# Design review: a nanobody against flavodoxin

Target, flavodoxin: MKTAVIYWSGTGNTEAMANAVAEGSGVTAVQVSSFEGDVSEFDALALGCPAMGAEELEDTEFEPFFSGIEGKISGKKIALFGSYDWGDGEWMRLWAERVKSAGAEIVNGEGLIANNTPDDEAIAKCRELGKKLV

Starting nanobody, numbered sequentially along the chain: EVQLVESGGGLVQPGRSLTLSCAASGSTFENSINGWYRQAPGKQRELVAAIVRDKIRYADSVKGRFTISRDNAKNSIYLQMNSLRPEDTALYYCARGRYGISFMEYWGQGTQVTVSS

A model of the two together, with the target as the first chain:
């Protein structure tokens, strides 16, 4: 199974999660701004984006990327992850609904979230999530 | 560039009220978090109140006494402070950011509030 880990991070918290997911999948996490591939080449995608203040995806790089691939992820296995400062995971619930509506399978249910700096338990969960994508 | 300018601070007696205002200029994010923070001498800066859209958070020490509000048409944020106590004495800062209350991107210069008899 060919897997990509693609993320955006502003403060480094989601990046730490992305690196752990990628470690579990045996790949290297790629920042969305550096991703040059075609998502149709992958059987599974792990996508990471933190909650922005209004419970939205990051709007300058990640949202354009995700909107651009929504028509190409039907039937794919998708893992979602990210960190948040404020709120209770609303952005992840909304994001998960978009993924489901696009016809993809979310392998980790409602997505994996961590409040601020991910602790050792959150990092371990990210590694286990990455193992499910191989 | 976003600039934030606070006003409305001053010296007041315990039990009185003040309204702080924060005028923002420059480009704004429709879904920005706006907040008031304060720093007393010798202490770390702490959150007082934050607002984004219809969601509001207050520090426990000010709940029931302070009210945050925002006027998007005027690009302004307000803090109504009632029943002021000496422990509310601090430099009050307005802040705005996209990420959360731990990482505000823009800060004002601050306005001093002193509560003393």
């Amino acid at each position: 199974m060919k897997t990509a880990v693609i993320y955006w991070s502003g403060t480094g918290n989601t990046e730490a999660m992305a690196n752990a997911v990628a470690e579990g999948s045996g790949v290297t996490a790629v920042q969305v701004s550096s991703f040059e591939g075609d998502v149709s080449e992958f059987d599974a995608l792990a996508l990471g984006c933190p909650a922005m203040g209004a419970e939205e995806l990051e709007d300058t790089e990640f949202e354009p990327f995700f909107s651009g691939i929504e028509g190409k992820i039907s039937g794919k296995k998708i893992a979602l992850f990210g960190s948040y400062d404020w709120g209770d995971g609303e952005w992840m619930r909304l994001w998960a609904e978009r993924v489901k509506s696009a016809g993809a399978e979310i392998v980790n249910g409602e997505g994996l979230i961590a409040n601020n700096t991910p602790d050792d338990e959150a990092i371990a969960k990210c590694r286990e999530l990455g193992k499910k994508l191989v | 560039e976003v600039q934030l300018v606070e006003s409305g601070g001053g010296l007041v007696q315990p039990g009185r009220s003040l309204t702080l205002s924060c005028a923002a200029s420059g480009s704004t994010f429709e879904n920005s978090i706006n907040g008031w923070y304060r720093q007393a001498p010798g202490k770390q800066r702490e959150l007082v109140a934050a607002i984004v859209r219809d969601k509001i958070r207050y520090a426990d020490s000010v709940k029931g006494r302070f009210t945050i509000s925002r006027d998007n048409a005027k690009n302004s944020i307000y803090l109504q402070m009632n029943s002021l106590r000496p422990e509310d004495t601090a430099l009050y800062y307005c802040a705005r950011g996209r990420y959360g209350i731990s990482f505000m991107e823009y800060w004002g210069q601050g306005t001093q509030v002193t509560v003393s008899s």

All structures and binding effects described here are computed, and none has been measured.

## CDR2 and the surface around target Trp86

Round 1 makes the CDR2 change Arg57Lys, and predicted binding stays about the same. Lysine rests against target Trp86 as arginine does, which suggests that either long, positively charged side chain can cover the indole ring. The starting design remains the best design so far.

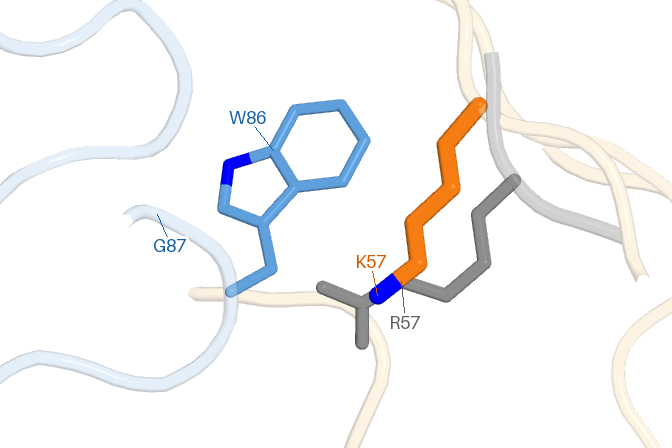
Arg57Lys beside target Trp86 and Gly87, with the old side chain in gray, the new one in orange and target residues in blue. Throughout, dashed lines are the polar contacts of just the one model drawn; the discussion ignores those that don't recur across predictions.

Round 2 tries Lys55Phe, also in CDR2, and gives a poorer predicted binder. Lys55 forms a salt bridge with target Glu90, which an uncharged ring cannot do. That loss may explain the result, but the variant cannot be placed reliably on the target. Lysine stays.

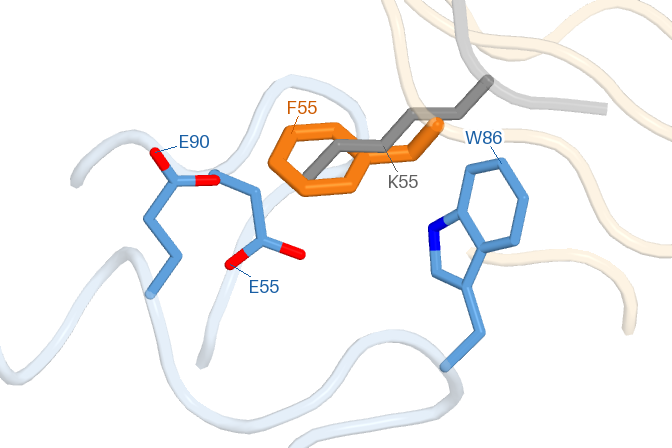
Lys55Phe with target Glu55, Trp86 and Glu90.

In round 3, Val52Tyr underperforms in silico. This CDR2 valine nestles against target Gly53, Ala54 and Trp86. The variant has no dependable modelled position, but a plausible reading is that tyrosine is too large for the space. Valine is retained.

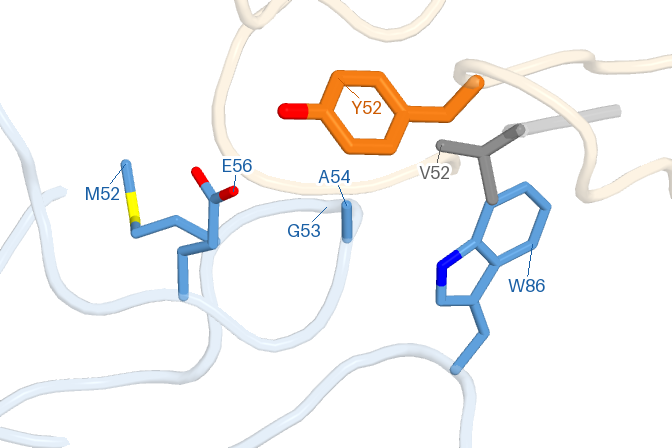
Val52Tyr among target Met52, Gly53, Ala54, Glu56 and Trp86.

Round 4 combines Lys55Gln/Arg98Leu, and the pair is predicted to bind more weakly. Glutamine lacks the charge for the bridge to target Glu90. Arg98, in CDR3, shares a backbone-to-backbone hydrogen bond with target Gly53, which leucine could in principle keep. With the new contacts uncertain and two positive charges removed at once, neither change can be singled out, and both are dropped.

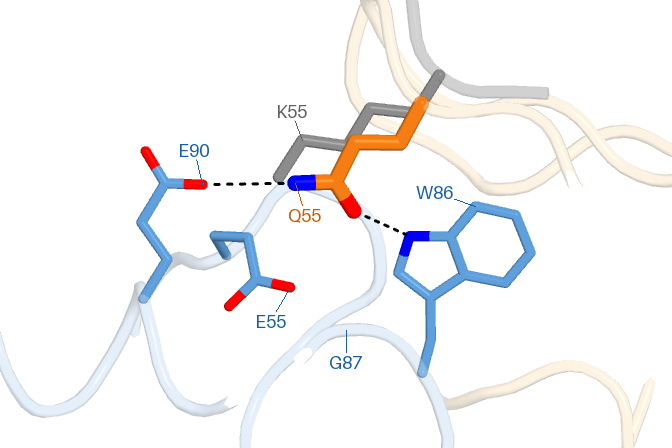
Lys55Gln near target Glu55, Trp86, Gly87 and Glu90.

## CDR1 and the edges of the interface

Round 5 introduces Thr28Ile in CDR1, with no appreciable effect on predicted binding. Neither the polar threonine nor the hydrophobic isoleucine holds a lasting contact with the target, which fits the result. Thr28 stays.

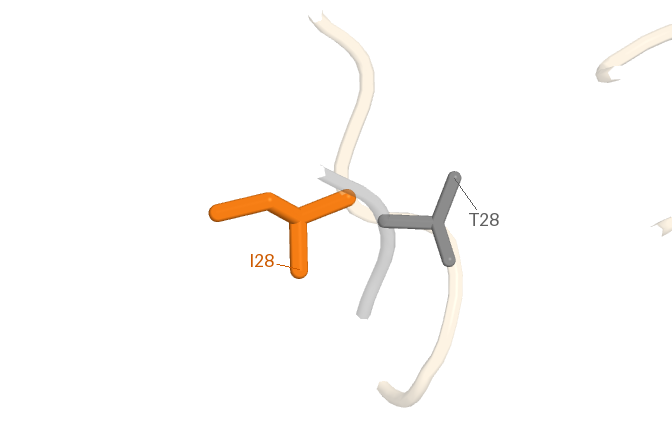
Thr28Ile, with no target residue close enough to draw.

Round 6 pairs Phe29Pro/Phe103Tyr and outperforms the starting design in silico. In CDR3, Phe103 lies against target Thr11; tyrosine keeps that contact and adds a hydrogen bond to target Asn13. Position 29, in CDR1, has no persistent contact before or after. The added hydroxyl is an appealing explanation, but proline could also help by stiffening its loop, and the effects are not separated. Both changes enter the best design so far.

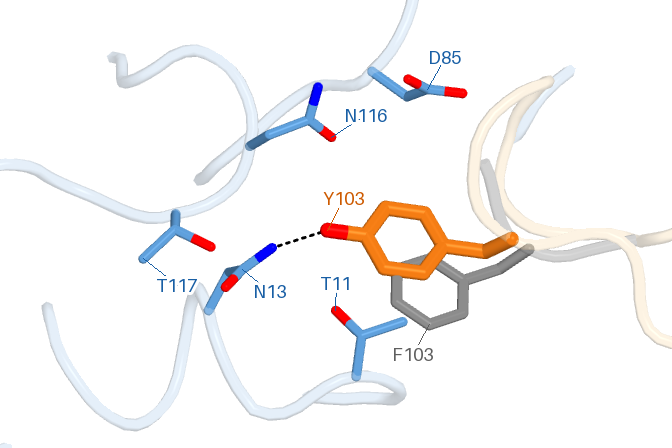
Phe103Tyr with target Thr11, Asn13, Asp85 and Asn116.

Round 7 shortens a CDR1 side chain with Glu30Asp and yields a better predicted binder. The charge is unchanged and neither residue engages the target consistently, so the contacts do not explain the gain. Asp30 is carried forward.

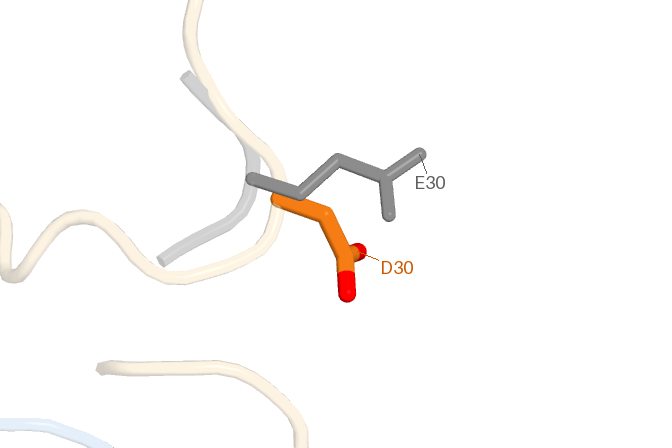
Glu30Asp, with no target residue within drawing distance.

In round 8, Asn31Trp/Lys55Met is predicted to bind far more weakly. In the best design so far, CDR1 Asn31 hydrogen-bonds to target Asp59, while Lys55 now only grazes target Glu55. The variant finds no reliable placement. Putting a bulky ring beside the aspartate may be costly, as may removing a positive charge near an acidic surface. Neither change is kept.

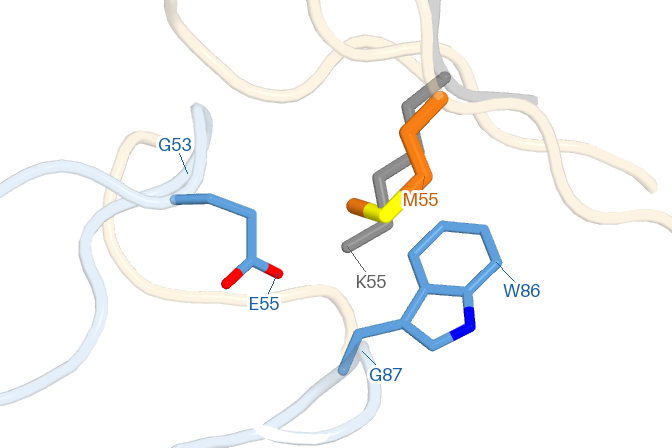
Lys55Met near target Gly53, Glu55, Trp86 and Gly87.

## CDR3, CDR2 and the loops around target Gly53

Round 9 tests Tyr99Leu in CDR3, which comes out about level in silico. Tyr99 lies against target Trp8, Gly10, Thr11 and Met52, and its backbone hydrogen-bonds to that of target Gly53. Leucine keeps all of this except the Thr11 contact, and binder Arg98 gains a salt bridge to target Glu58. An aromatic ring thus seems dispensable if hydrophobic bulk remains. The design keeps Tyr99.

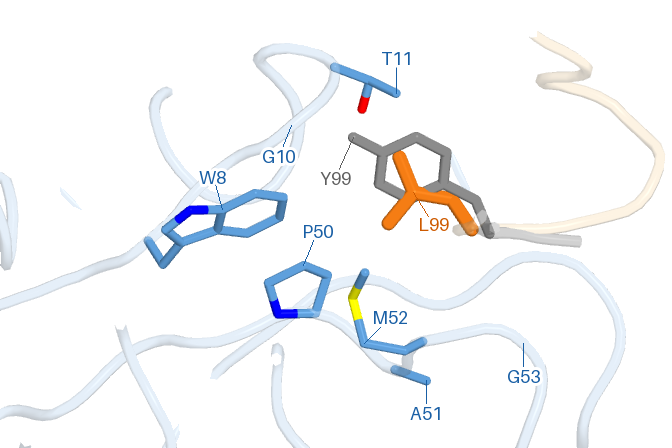
Tyr99Leu with target Trp8, Gly10, Thr11, Met52 and Gly53.

Round 10 tests Tyr99Ser, a far poorer predicted binder. Serine only brushes target Ala51, Met52, Gly53 and Asp85. The backbone hydrogen bond disappears, and binder Tyr103 loses a contact with target Asn116. Set beside leucine, this suggests that a small polar residue cannot fill the site or hold the loop in place. Tyrosine again stays.

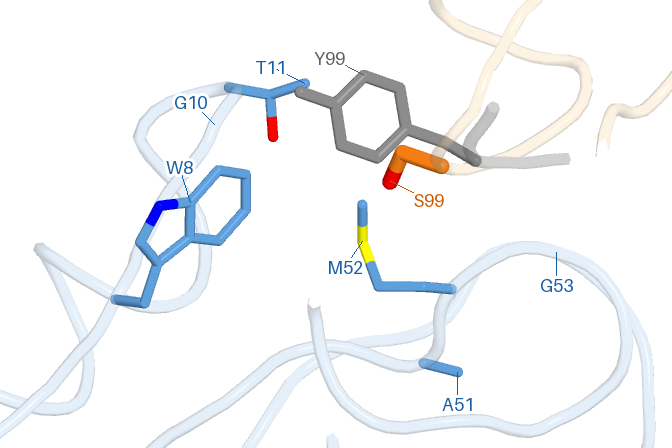
Tyr99Ser with target Trp8, Gly10, Thr11, Ala51, Met52 and Gly53.

In round 11, Ile101Tyr/Tyr103Val underperforms by a wide margin in silico. Ile101, in CDR3, leans on target Trp86 and hydrogen-bonds through its backbone to target Asp85. Tyr103 spans target Thr11, Asp85 and Asn116 and bonds to Asn13. Valine has neither that reach nor a hydroxyl, and tyrosine at 101 may crowd Trp86, but the variant's geometry is too uncertain to say which matters. Both changes are discarded.

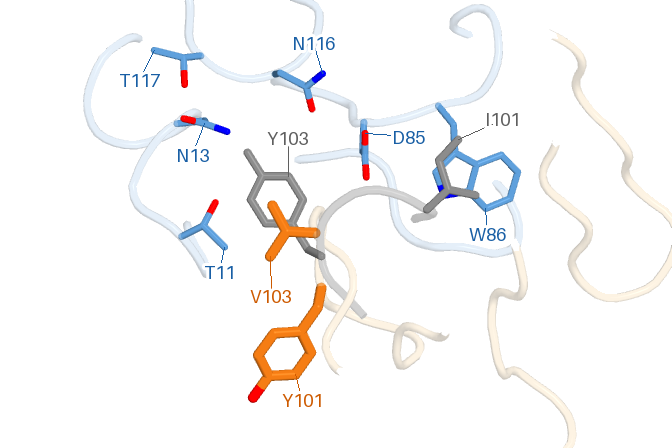
Ile101Tyr/Tyr103Val with target Thr11, Asn13, Asp85, Trp86 and Asn116.

Round 12 returns to CDR2 with Arg53Met, and the variant is predicted to bind much more weakly. Arginine forms a salt bridge with target Glu56, whereas neutral methionine only skims target Ala54. CDR3 suffers too: Tyr99 loses target Thr11, and Tyr103 loses both its hydrogen bond to Asn13 and its contact with Asn116. The charge pair may therefore steady the whole nanobody, and Arg53 is retained.

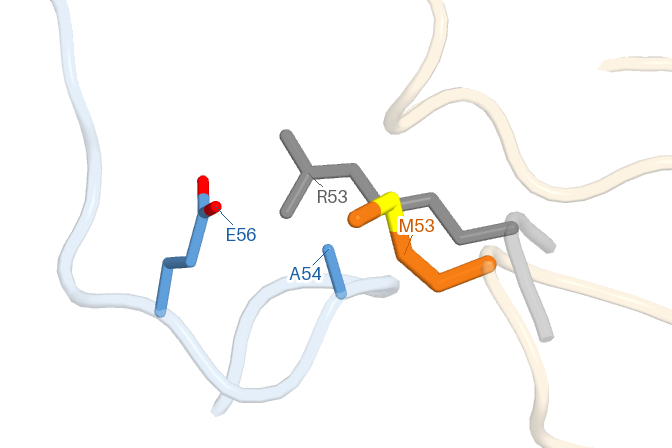
Arg53Met beside target Ala54 and Glu56.

Round 13 applies Tyr99Pro/Ser102His in CDR3 and produces a much poorer predicted binder. Proline removes the large side chain that meets target Trp8 and Met52, and constrains the backbone where it bonds to Gly53. Histidine replaces a small serine that hydrogen-bonds to target Asp85 through both backbone and side chain. Either could disrupt the loop, though no trustworthy model of the complex emerges to show how. Neither is adopted.

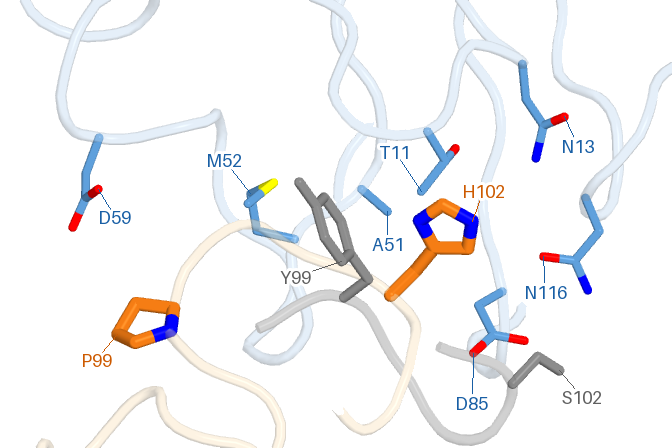
Tyr99Pro/Ser102His laid onto the earlier design's pose, with target Thr11, Asn13, Met52, Asp85 and Asn116.

In round 14, Val52Trp heavily underperforms in silico. Valine's contacts with target Gly53, Ala54 and Trp86 give way to an ill-defined binding geometry. Tyrosine hurts here and the larger tryptophan does too, consistent with a space that admits only a compact side chain. Val52 stays.

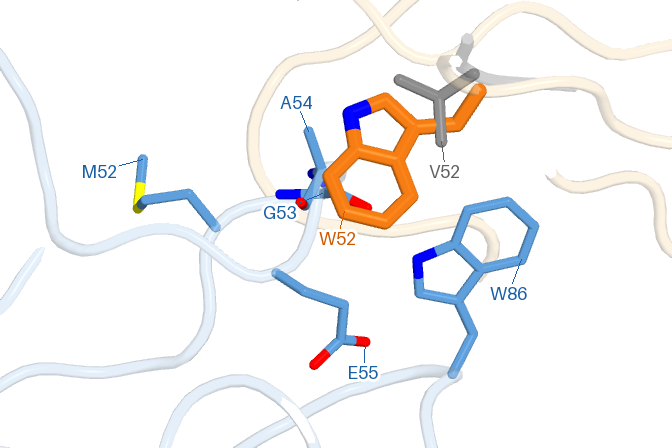
Val52Trp laid onto the earlier design's pose, with target Met52, Gly53, Ala54, Glu55 and Trp86.

## Target Asp85 and Trp86

Round 15 makes the CDR3 change Ser102Asn, which is predicted to bind more tightly. Asparagine preserves the backbone and side-chain hydrogen bonds to target Asp85 and also sits snugly against that residue. The somewhat larger amide appears to fill spare room without sacrificing polar pairing. Asn102 joins the best design so far.

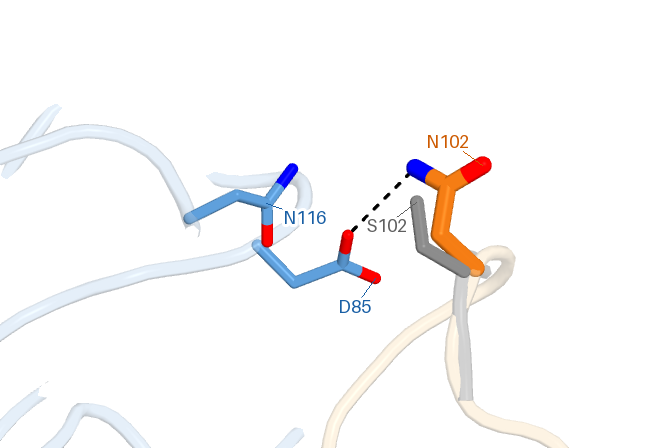
Ser102Asn beside target Asp85 and Asn116.

Round 16 follows with Asn102Arg, a far poorer predicted binder. Arginine keeps the backbone bond to target Asp85 and lies against Asp85 and Asn116, but the side-chain hydrogen bond goes and no salt bridge replaces it. Elsewhere, binder Arg53 and Arg98 gain contacts with target Ala54 and Met52 respectively, while Tyr99 loses its backbone bond to target Gly53 and Tyr103 loses target Asn116. The long side chain seems to shift the fit despite its complementary charge, and Asn102 stays.

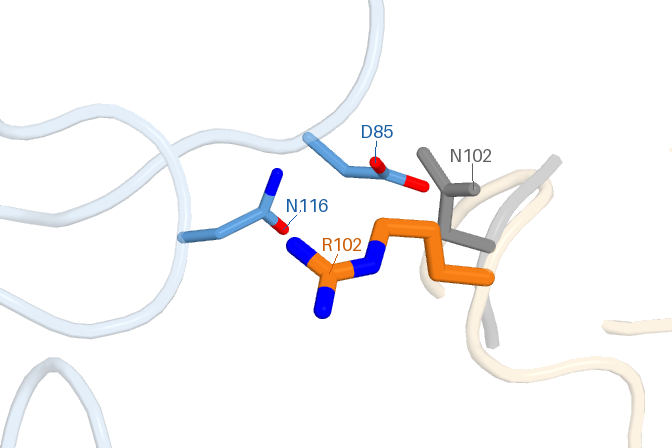
Asn102Arg beside target Asp85 and Asn116.

In round 17, the CDR2 change Arg57Asn is predicted to bind more weakly. Arg57 now both lies along target Trp86 and hydrogen-bonds to its backbone, whereas asparagine hardly reaches it. Since lysine is tolerated in round 1, length, perhaps together with positive charge, seems to be what counts. Arginine is retained.

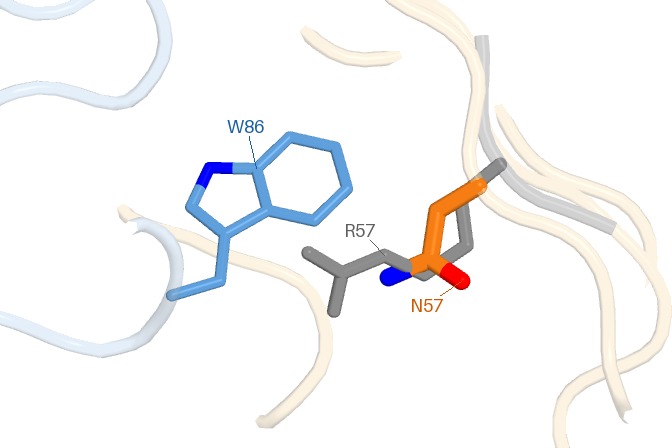
Arg57Asn beside target Trp86.

## The interface as a whole

The best design overall: EVQLVESGGGLVQPGRSLTLSCAASGSTPDNSINGWYRQAPGKQRELVAAIVRDKIRYADSVKGRFTISRDNAKNSIYLQMNSLRPEDTALYYCARGRYGINYMEYWGQGTQVTVSS

It carries Phe29Pro/Glu30Asp/Ser102Asn/Phe103Tyr and is a far better predicted binder than the start, although confidence in its modelled interface is only moderate.

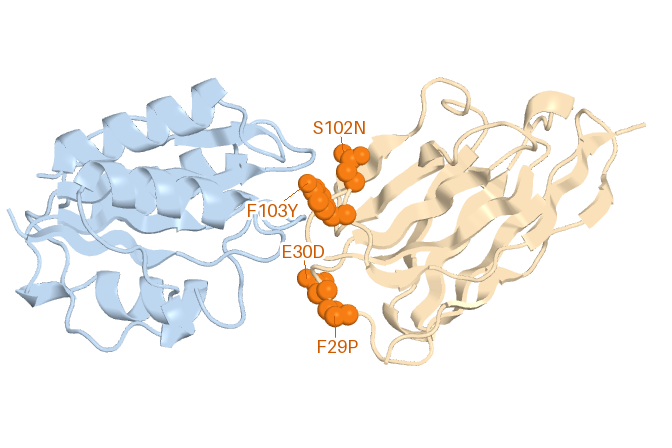
The whole final complex, with the target in pale blue, the binder in pale orange and side chains that differ from the start as orange spheres.

The predictions favor a binder that surrounds target Trp86 with nonpolar surface, supplied here by Ile33, Ala50, Ile101 and a compact Val52, along with a long arginine or lysine at 57. Binder position 99 is best filled by tyrosine or leucine, which cover target Trp8, Gly10 and Met52 while the CDR3 backbone bonds to Gly53.

Around this core, they favor polar partners of the right reach: Arg53 for target Glu56, a short, neutral Asn102 for target Asp85, and Tyr103 for target Thr11 and Asn13. Binder Asn31 pairs with target Asp59, though it and position 103 are never changed alone. Pro29 and Asp30 belong to the favored sequence without any steady contact to explain their role.

The predictions argue against aromatic bulk at binder position 52, loss of the charge at 53, a short side chain at 57, serine at 99 and arginine at 102. Replacing Lys55 also calls for caution, since every variant without it underperforms in silico, even though its initial salt bridge does not persist.